Engineer: A glutamate on a helix of our target, a thiamine-binding protein domain-containing protein, faces an arginine from a nanobody's CDR3.

The target sequence is: MATVTAGFQVLPNGKDVDTDGVIPKIVEVVQNSGLTYHVGPMETVIEGSIDDVFNVIKSAQQVGIDEGASDVLTNIKLHYHKDGVSIKDKLTHVNEGMQGK

The starting nanobody is: EVQLVESGGGLVQPGGSLRLSCAASGRIYLIGAFGWFRQAPGKGRELVASIGRIISKTYYPDSVEGRFTISRDNAKRMVYLQMNSLRAEDTAVYYCAAGRKPYRGGEYDYWGQGTQVTVSS

This is the structural model for those sequences.
């Protein structure tokens, strides 16, 4: 299966949810998924098979629910190419001096 | 916190088959990998199978490769161990375990109570 790249953001809602506490746990799910990833200030990007990518996103959503959210809005951008697409490929044209490392 | 409950152990003849089940509950999102361990009398615990919770990458030591198969059903929050061609040396208490890291050799923080498997004539 072709490698896809997805950017996603989990937005938990609810009066009892600690959104600051949820973010590190969502990051932990991504870190422990085994997928290549990049955690950004606006979203998290992951790459893998489409099934693995959606399994990670489903797990990230469940963090919100398990931590007290009544509902979760998840924004997903998915990039598919028949020959695959990776985070590294997306950064090929970025000036190295402008990358924050 | 994560709870693990095994079932399916029992007495089986050499050459026979047995399927172990493990029900997982609690904060499953903390888990990077599930594993099955066994401990024979007078021996330490040994890993006999592991599988990633999100990525279905598996590992088996040589002693069980080709005979044991780990699988999972994330929708049902179940982990399984299919054991075929059982031998007397497979007699042990089998434990379902879970750890945060996806690596086969990572730390396993959550353990079930164990289920006895006895292979005898």
């Amino acid at each position: 299966m072709a490698t896809v790249t997805a950017g996603f953001q989990v937005l938990p809602n609810g009066k009892d949810v600690d959104t600051d506490g949820v973010i590190p746990k969502i990051v932990e799910v991504v870190q422990n998924s085994g997928l290549t990833y990049h955690v950004g200030p606006m979203e998290t990007v992951i790459e893998g098979s489409i099934d693995d990518v959606f399994n990670v996103i489903k797990s990230a959503q469940q963090v919100g629910i398990d931590e007290g959210a009544s509902d979760v809005l998840t924004n997903i951008k998915l990039h598919y190419h028949k020959d695959g697409v990776s985070i590294k490929d997306k950064l090929t044209h970025v000036n190295e001096g402008m990358q924050g490392k | 916190e994560v709870q693990l409950v095994e079932s399916g152990g029992g007495l089986v003849q050499p050459g026979g088959s047995l399927r172990l089940s493990c029900a997982a509950s609690g904060r499953i999102y903390l888990i990077g990998a599930f594993g099955w361990f066994r401990q024979a009398p007078g021996k330490g615990r040994e890993l006999v199978a592991s599988i990633g919770r999100i990525i279905s990458k598996t590992y088996y030591p040589d002693s069980v490769e080709g005979r044991f198969t780990i699988s999972r059903d994330n929708a049902k929050r179940m982990v399984y161990l299919q054991m075929n061609s059982l031998r007397a040396e497979d007699t042990a208490v089998y434990y379902c375990a879970a750890g945060r890291k996806p690596y086969r050799g990572g730390e396993y923080d959550y353990w079930g109570q164990g289920t006895q498997v006895t292979v005898s004539s």

What else meets there?

Analyst: Numbering sequentially along each chain, that pair is target E28 and binder R100. The nanobody's CDR1 lies by target D66 and E67, and its CDR2 by target V56. Every structure and binding outcome here is a computational estimate, and none has been measured.

Engineer: What about L30F, I54T and I55L together? Binder L30 grazes target E28, I54 rests on target S33, N55 and V56, and I55 on target G34 and L35.

Analyst: The modelled interaction gets weaker, and no reliable pose emerges. Threonine may offer too little hydrophobic surface for target V56, but the swaps can't be separated.

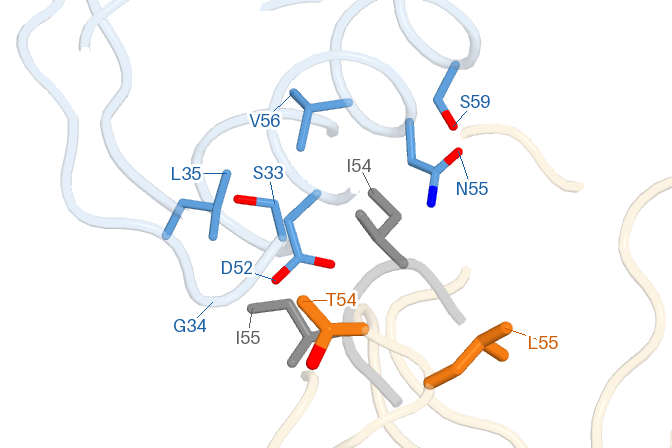
I54T and I55L on the earlier pose near target S33, L35 and V56, with old side chains gray, new ones orange and target residues blue. Throughout, dashed lines are the polar contacts of just the one model drawn; the text counts only contacts that most of the models share.

Engineer: And Y29T, G32A and K101R? Binder Y29 lies against target K25, V29, V63 and D66 and hydrogen-bonds to E67. G32 skims target N32, and K101 has no steady partner.

Analyst: The calculation favors this variant, so it becomes the running best. T29 touches target Q62 and hydrogen-bonds to D66, A32 rests on target N32, and R101 just reaches it. Binder R27 leaves the like-charged target K25 and bonds to the backbone of D66. Smaller threonine may let CDR1 settle, though the credit is shared.

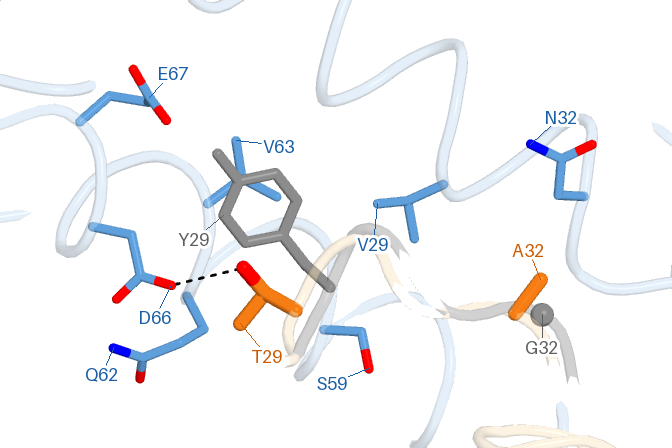
Y29T and G32A near target N32, Q62 and D66.

Engineer: How do R27H, R53G and R100L fare? Binder R27 engages target D66 and forms a salt bridge with E67, R53 brushes target S59, and R100 pairs with target E28.

Analyst: They are strongly disfavored by the calculation, with no dependable pose. Giving up salt bridges to an acidic surface is a plausible cause, though no single swap can be blamed.

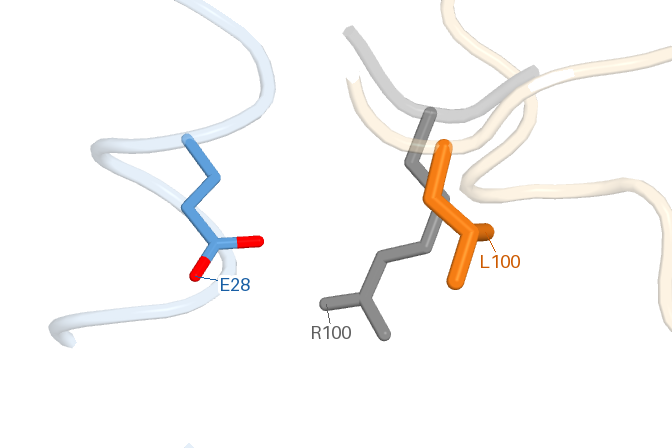
R100L beside target E28.

Engineer: Take A32V, I54P and I55L. Binder A32 sits on target N32, I54 on target N55, V56 and S59, and I55 on target L35 and D52.

Analyst: The modelled interaction gets much weaker, and placement is uncertain. Proline could distort CDR2, or valine could crowd target N32.

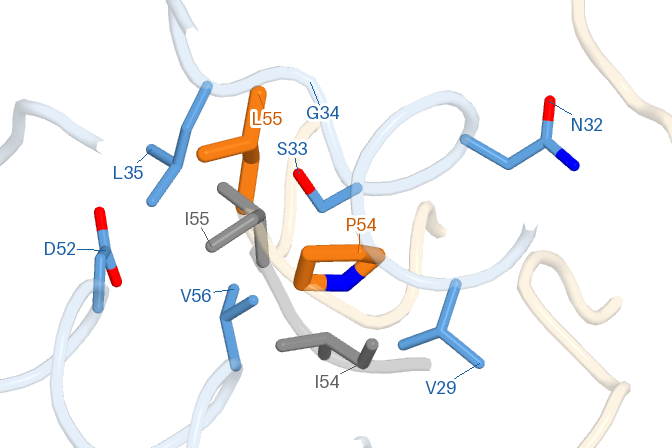
I54P and I55L on the earlier pose, near target L35, D52 and V56.

Engineer: What does I54V do alone, given those contacts with target N55, V56 and S59?

Analyst: The modelled interaction is about unchanged, and the running best keeps I54. Valine reaches the same residues, so isoleucine's extra carbon seems to add little in this pose.

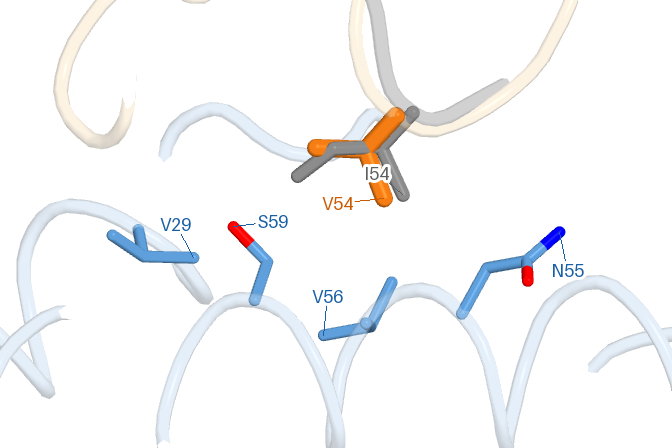
I54V among target V29, N55, V56 and S59.

Engineer: And G52N? That CDR2 glycine makes no lasting target contact.

Analyst: Here the modelled interaction gets stronger, and the swap joins the running best. Binder N52 hydrogen-bonds to the backbone of target N32. Binder I54 shifts from target N55 and S59 toward V29, N32 and S33. The new amide probably anchors the loop against that helix.

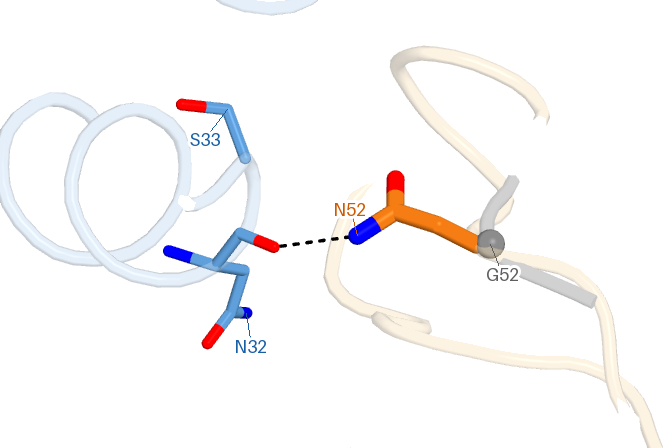
G52N beside target N32 and S33.

Engineer: What about I31V, in CDR1? Binder I31 has no steady partner on the target.

Analyst: The calculation disfavors it. Valine has no partner either, yet binder R101 loses a salt bridge to target E28, and I54 slips off target N32. Isoleucine may support the loops from behind.

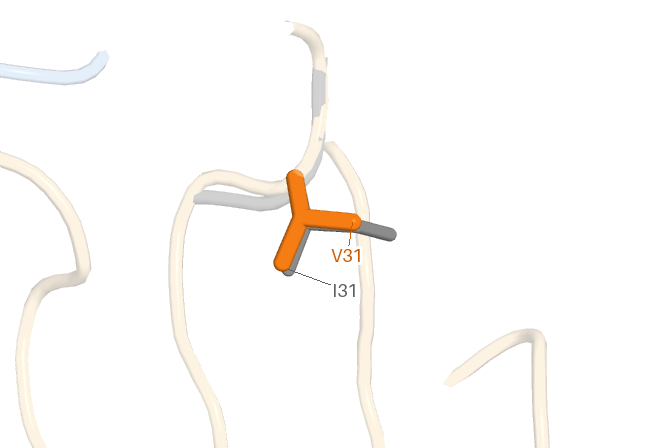
I31V, with no target residue close enough to draw.

Engineer: Suppose T29Y accompanies I31V. Binder T29 touches target Q62 and V63 and hydrogen-bonds to D66, while I31 stays clear.

Analyst: The modelled interaction becomes far weaker, without a trustworthy pose. That is a bigger loss than I31V alone, suggesting the bulky ring fits this arrangement poorly.

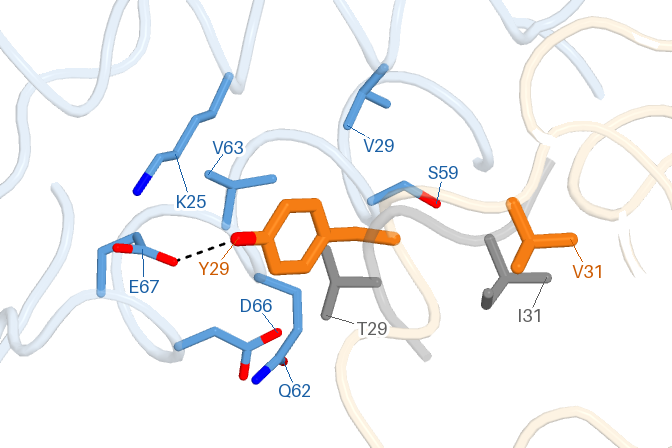
T29Y and I31V, with target Q62, V63 and D66 among the residues drawn.

Engineer: How about R100Q? The arginine lies against target E28 and forms a salt bridge with it.

Analyst: That swap is disfavored by the calculation. Q100 makes a backbone hydrogen bond to target N32 but no longer engages E28. A neutral amide apparently can't replace the charge pairing.

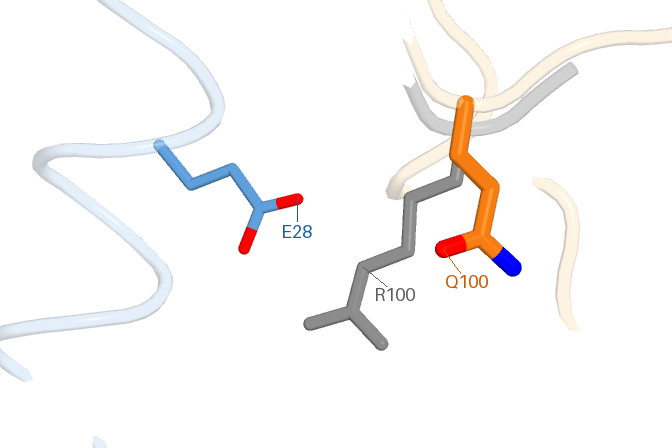
R100Q beside target E28.

Engineer: And T29N, where threonine meets target Q62, V63 and D66?

Analyst: The modelled interaction weakens. Asparagine keeps the hydrogen bond to target D66 but loses V63, and binder N52 trades the backbone of target N32 for that of S33. Threonine's methyl group probably matters for seating against the valine.

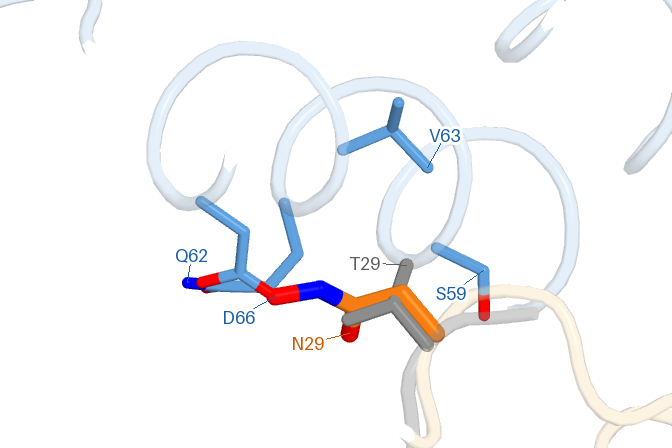
T29N near target Q62, V63 and D66.

Engineer: Consider A32G, R100Q and R104N. Binder A32 rests on target N32, R100 pairs with target E28, and R104 has no regular contact.

Analyst: The calculation disfavors the set. G32 only grazes target N32, N104 finds no partner, and neither Q100 nor R101 forms a salt bridge with target E28. R100Q was already unfavorable alone, so the other swaps' effects are unclear.

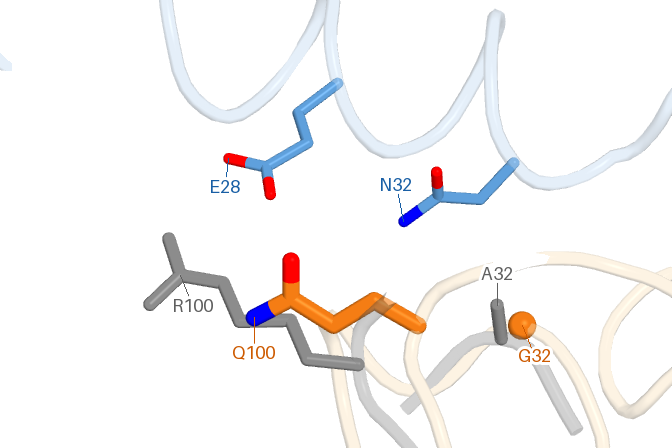
R100Q and A32G near target E28 and N32.

Engineer: What of R27D, I54H and I55T? Binder R27 bonds to the backbone of target D66, I54 covers target V29, N32, S33 and V56, and I55 touches target S33 and D52.

Analyst: Together they make the modelled interaction weaker. D27 loses contact, perhaps repelled by target D66 and E67. H54 hydrogen-bonds to target S59 but leaves V56, and T55 rests on target L35 and D52. The new bond seems not to repay the losses.

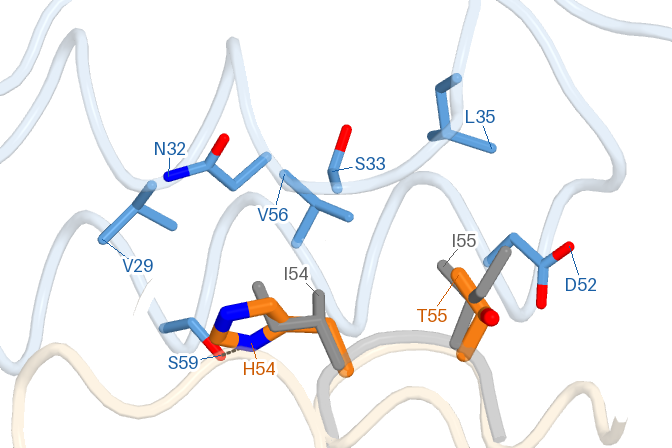
I54H and I55T near target V29, L35, D52, V56 and S59.

Engineer: And T29R with I54Q? Binder T29 sits by target Q62, V63 and D66, and I54 spans the patch around target V29 and V56.

Analyst: This pair is heavily disfavored by the calculation, and no convincing pose appears. Arginine may be too long for its spot, or glutamine too polar for the valines.

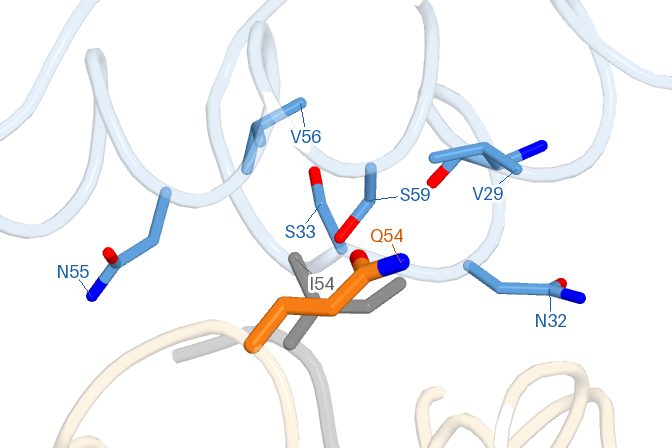
I54Q among target V29, N32, S33 and V56.

Engineer: What happens with R53L? That CDR2 arginine only brushes target S59.

Analyst: The modelled interaction gets much weaker, with no reliable placement. So faint a contact doesn't explain it. Loop shape or longer-range attraction to the acidic target might.

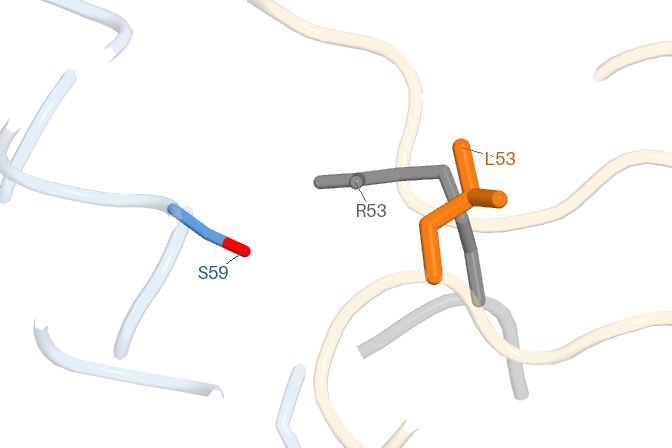
R53L beside target S59.

Engineer: How about R27K and T29H? Both original residues hydrogen-bond to target D66, R27 to its backbone, and T29 also touches target Q62 and V63.

Analyst: The calculation strongly disfavors them and gives no firm pose. Lysine keeps the charge, so the trouble may be its different bonding geometry or histidine's bulk.

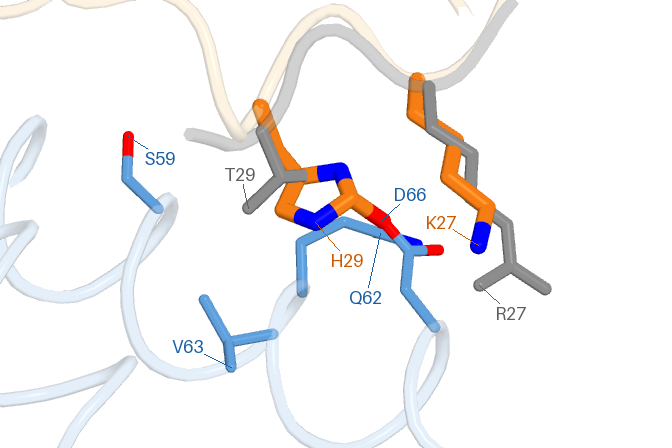
T29H and R27K near target Q62, V63 and D66.

Engineer: And P102L with D109N? Neither CDR3 residue has a steady target contact in the running best.

Analyst: The modelled interaction gets much stronger, and both swaps are carried forward. L102 only skims target N32 and N109 has no partner, but binder Y103 gains a hydrogen bond to target Q31, R101 settles against target E28, and R27 against target D66. Removing proline may free the loop, and removing a negative charge may suit this acidic site. Neither is isolated.

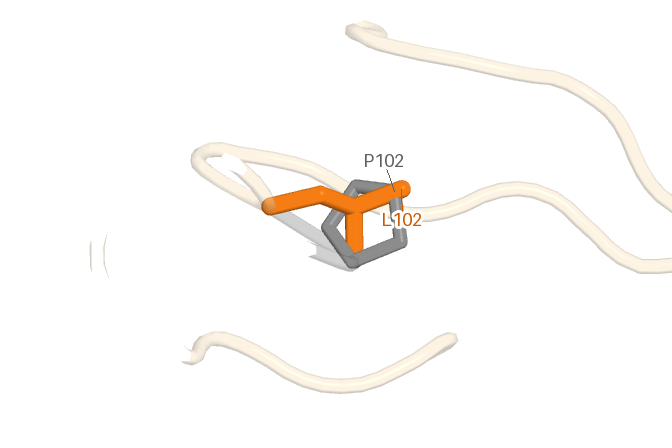
P102L, with no target residue close enough to draw.

Engineer: What about I31V with I54V? Binder I31 now grazes target N32, and I54 covers target V29, N32, S33, V56 and S59.

Analyst: They are disfavored by the calculation. V31 still grazes target N32, but V54 holds just target N55 and V56. Binder R53 gains a hydrogen bond to target S59, apparently too little to offset the lost packing.

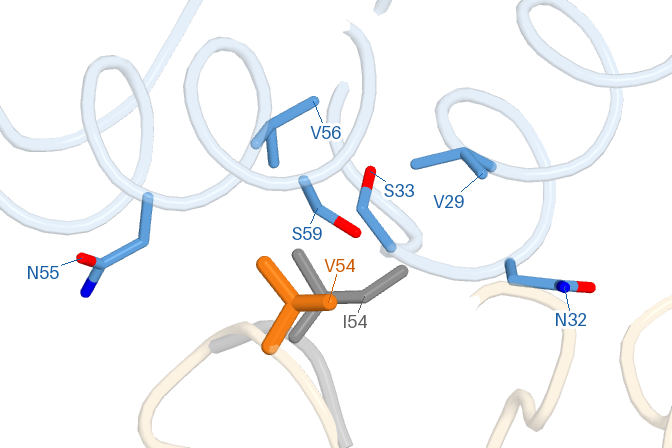
I54V near target V29, N32, N55 and V56.

Engineer: And I54V alone, from that same set of isoleucine contacts?

Analyst: The modelled interaction gets weaker here too. Valine again retreats to target N55 and V56, so this swap suffices for a loss. It was neutral earlier, but isoleucine now reaches across to target V29 and N32, which probably takes its extra length.

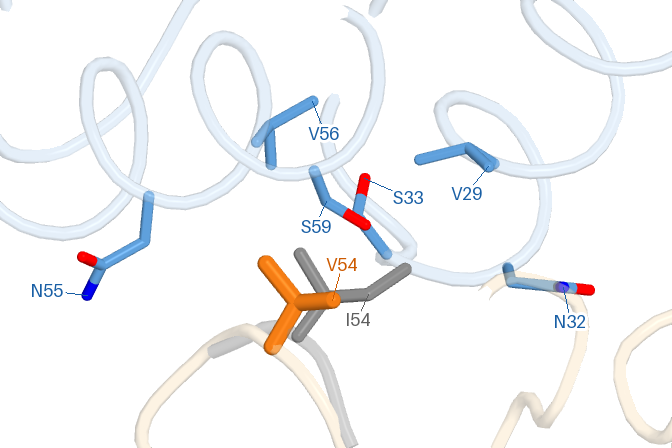
I54V among target V29, N32, S33, N55, V56 and S59.

Engineer: Which design comes out best overall?

Analyst: The one carrying Y29T, G32A, G52N, K101R, P102L and D109N. Its predicted interaction is far stronger than the starting nanobody's, with moderate confidence in the interface.

Its sequence is: EVQLVESGGGLVQPGGSLRLSCAASGRITLIAAFGWFRQAPGKGRELVASINRIISKTYYPDSVEGRFTISRDNAKRMVYLQMNSLRAEDTAVYYCAAGRRLYRGGEYNYWGQGTQVTVSS

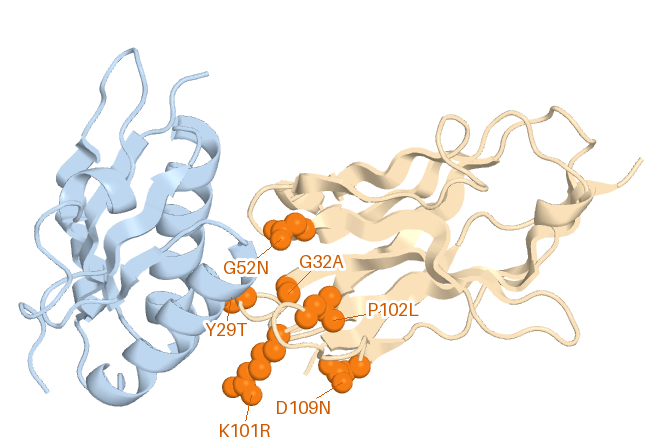
The whole final complex, with the target pale blue, the binder pale orange and side chains that differ from the start as orange spheres.

Engineer: So what does this target want from a binder?

Analyst: The predictions favor positive charge at both acidic spots: binder R100 and R101 at target E28, and R27 at target D66 and E67. Binder position 29 does best with threonine, which bonds to target D66 while touching V63. Around target N32, they favor a small alanine at binder 32, an asparagine at 52 bonding to the target backbone, and Y103 reaching target Q31. The patch between target V29 and V56 suits a hydrophobic isoleucine at binder 54. They also favor L102 with N109, as a pair.

They disfavor neutralizing binder R100, shortening I31, replacing R53 with leucine, or shortening I54 once it spans that patch. Bulky residues at binder 29 and polar ones at 54 also look best avoided, though that evidence comes from combined swaps.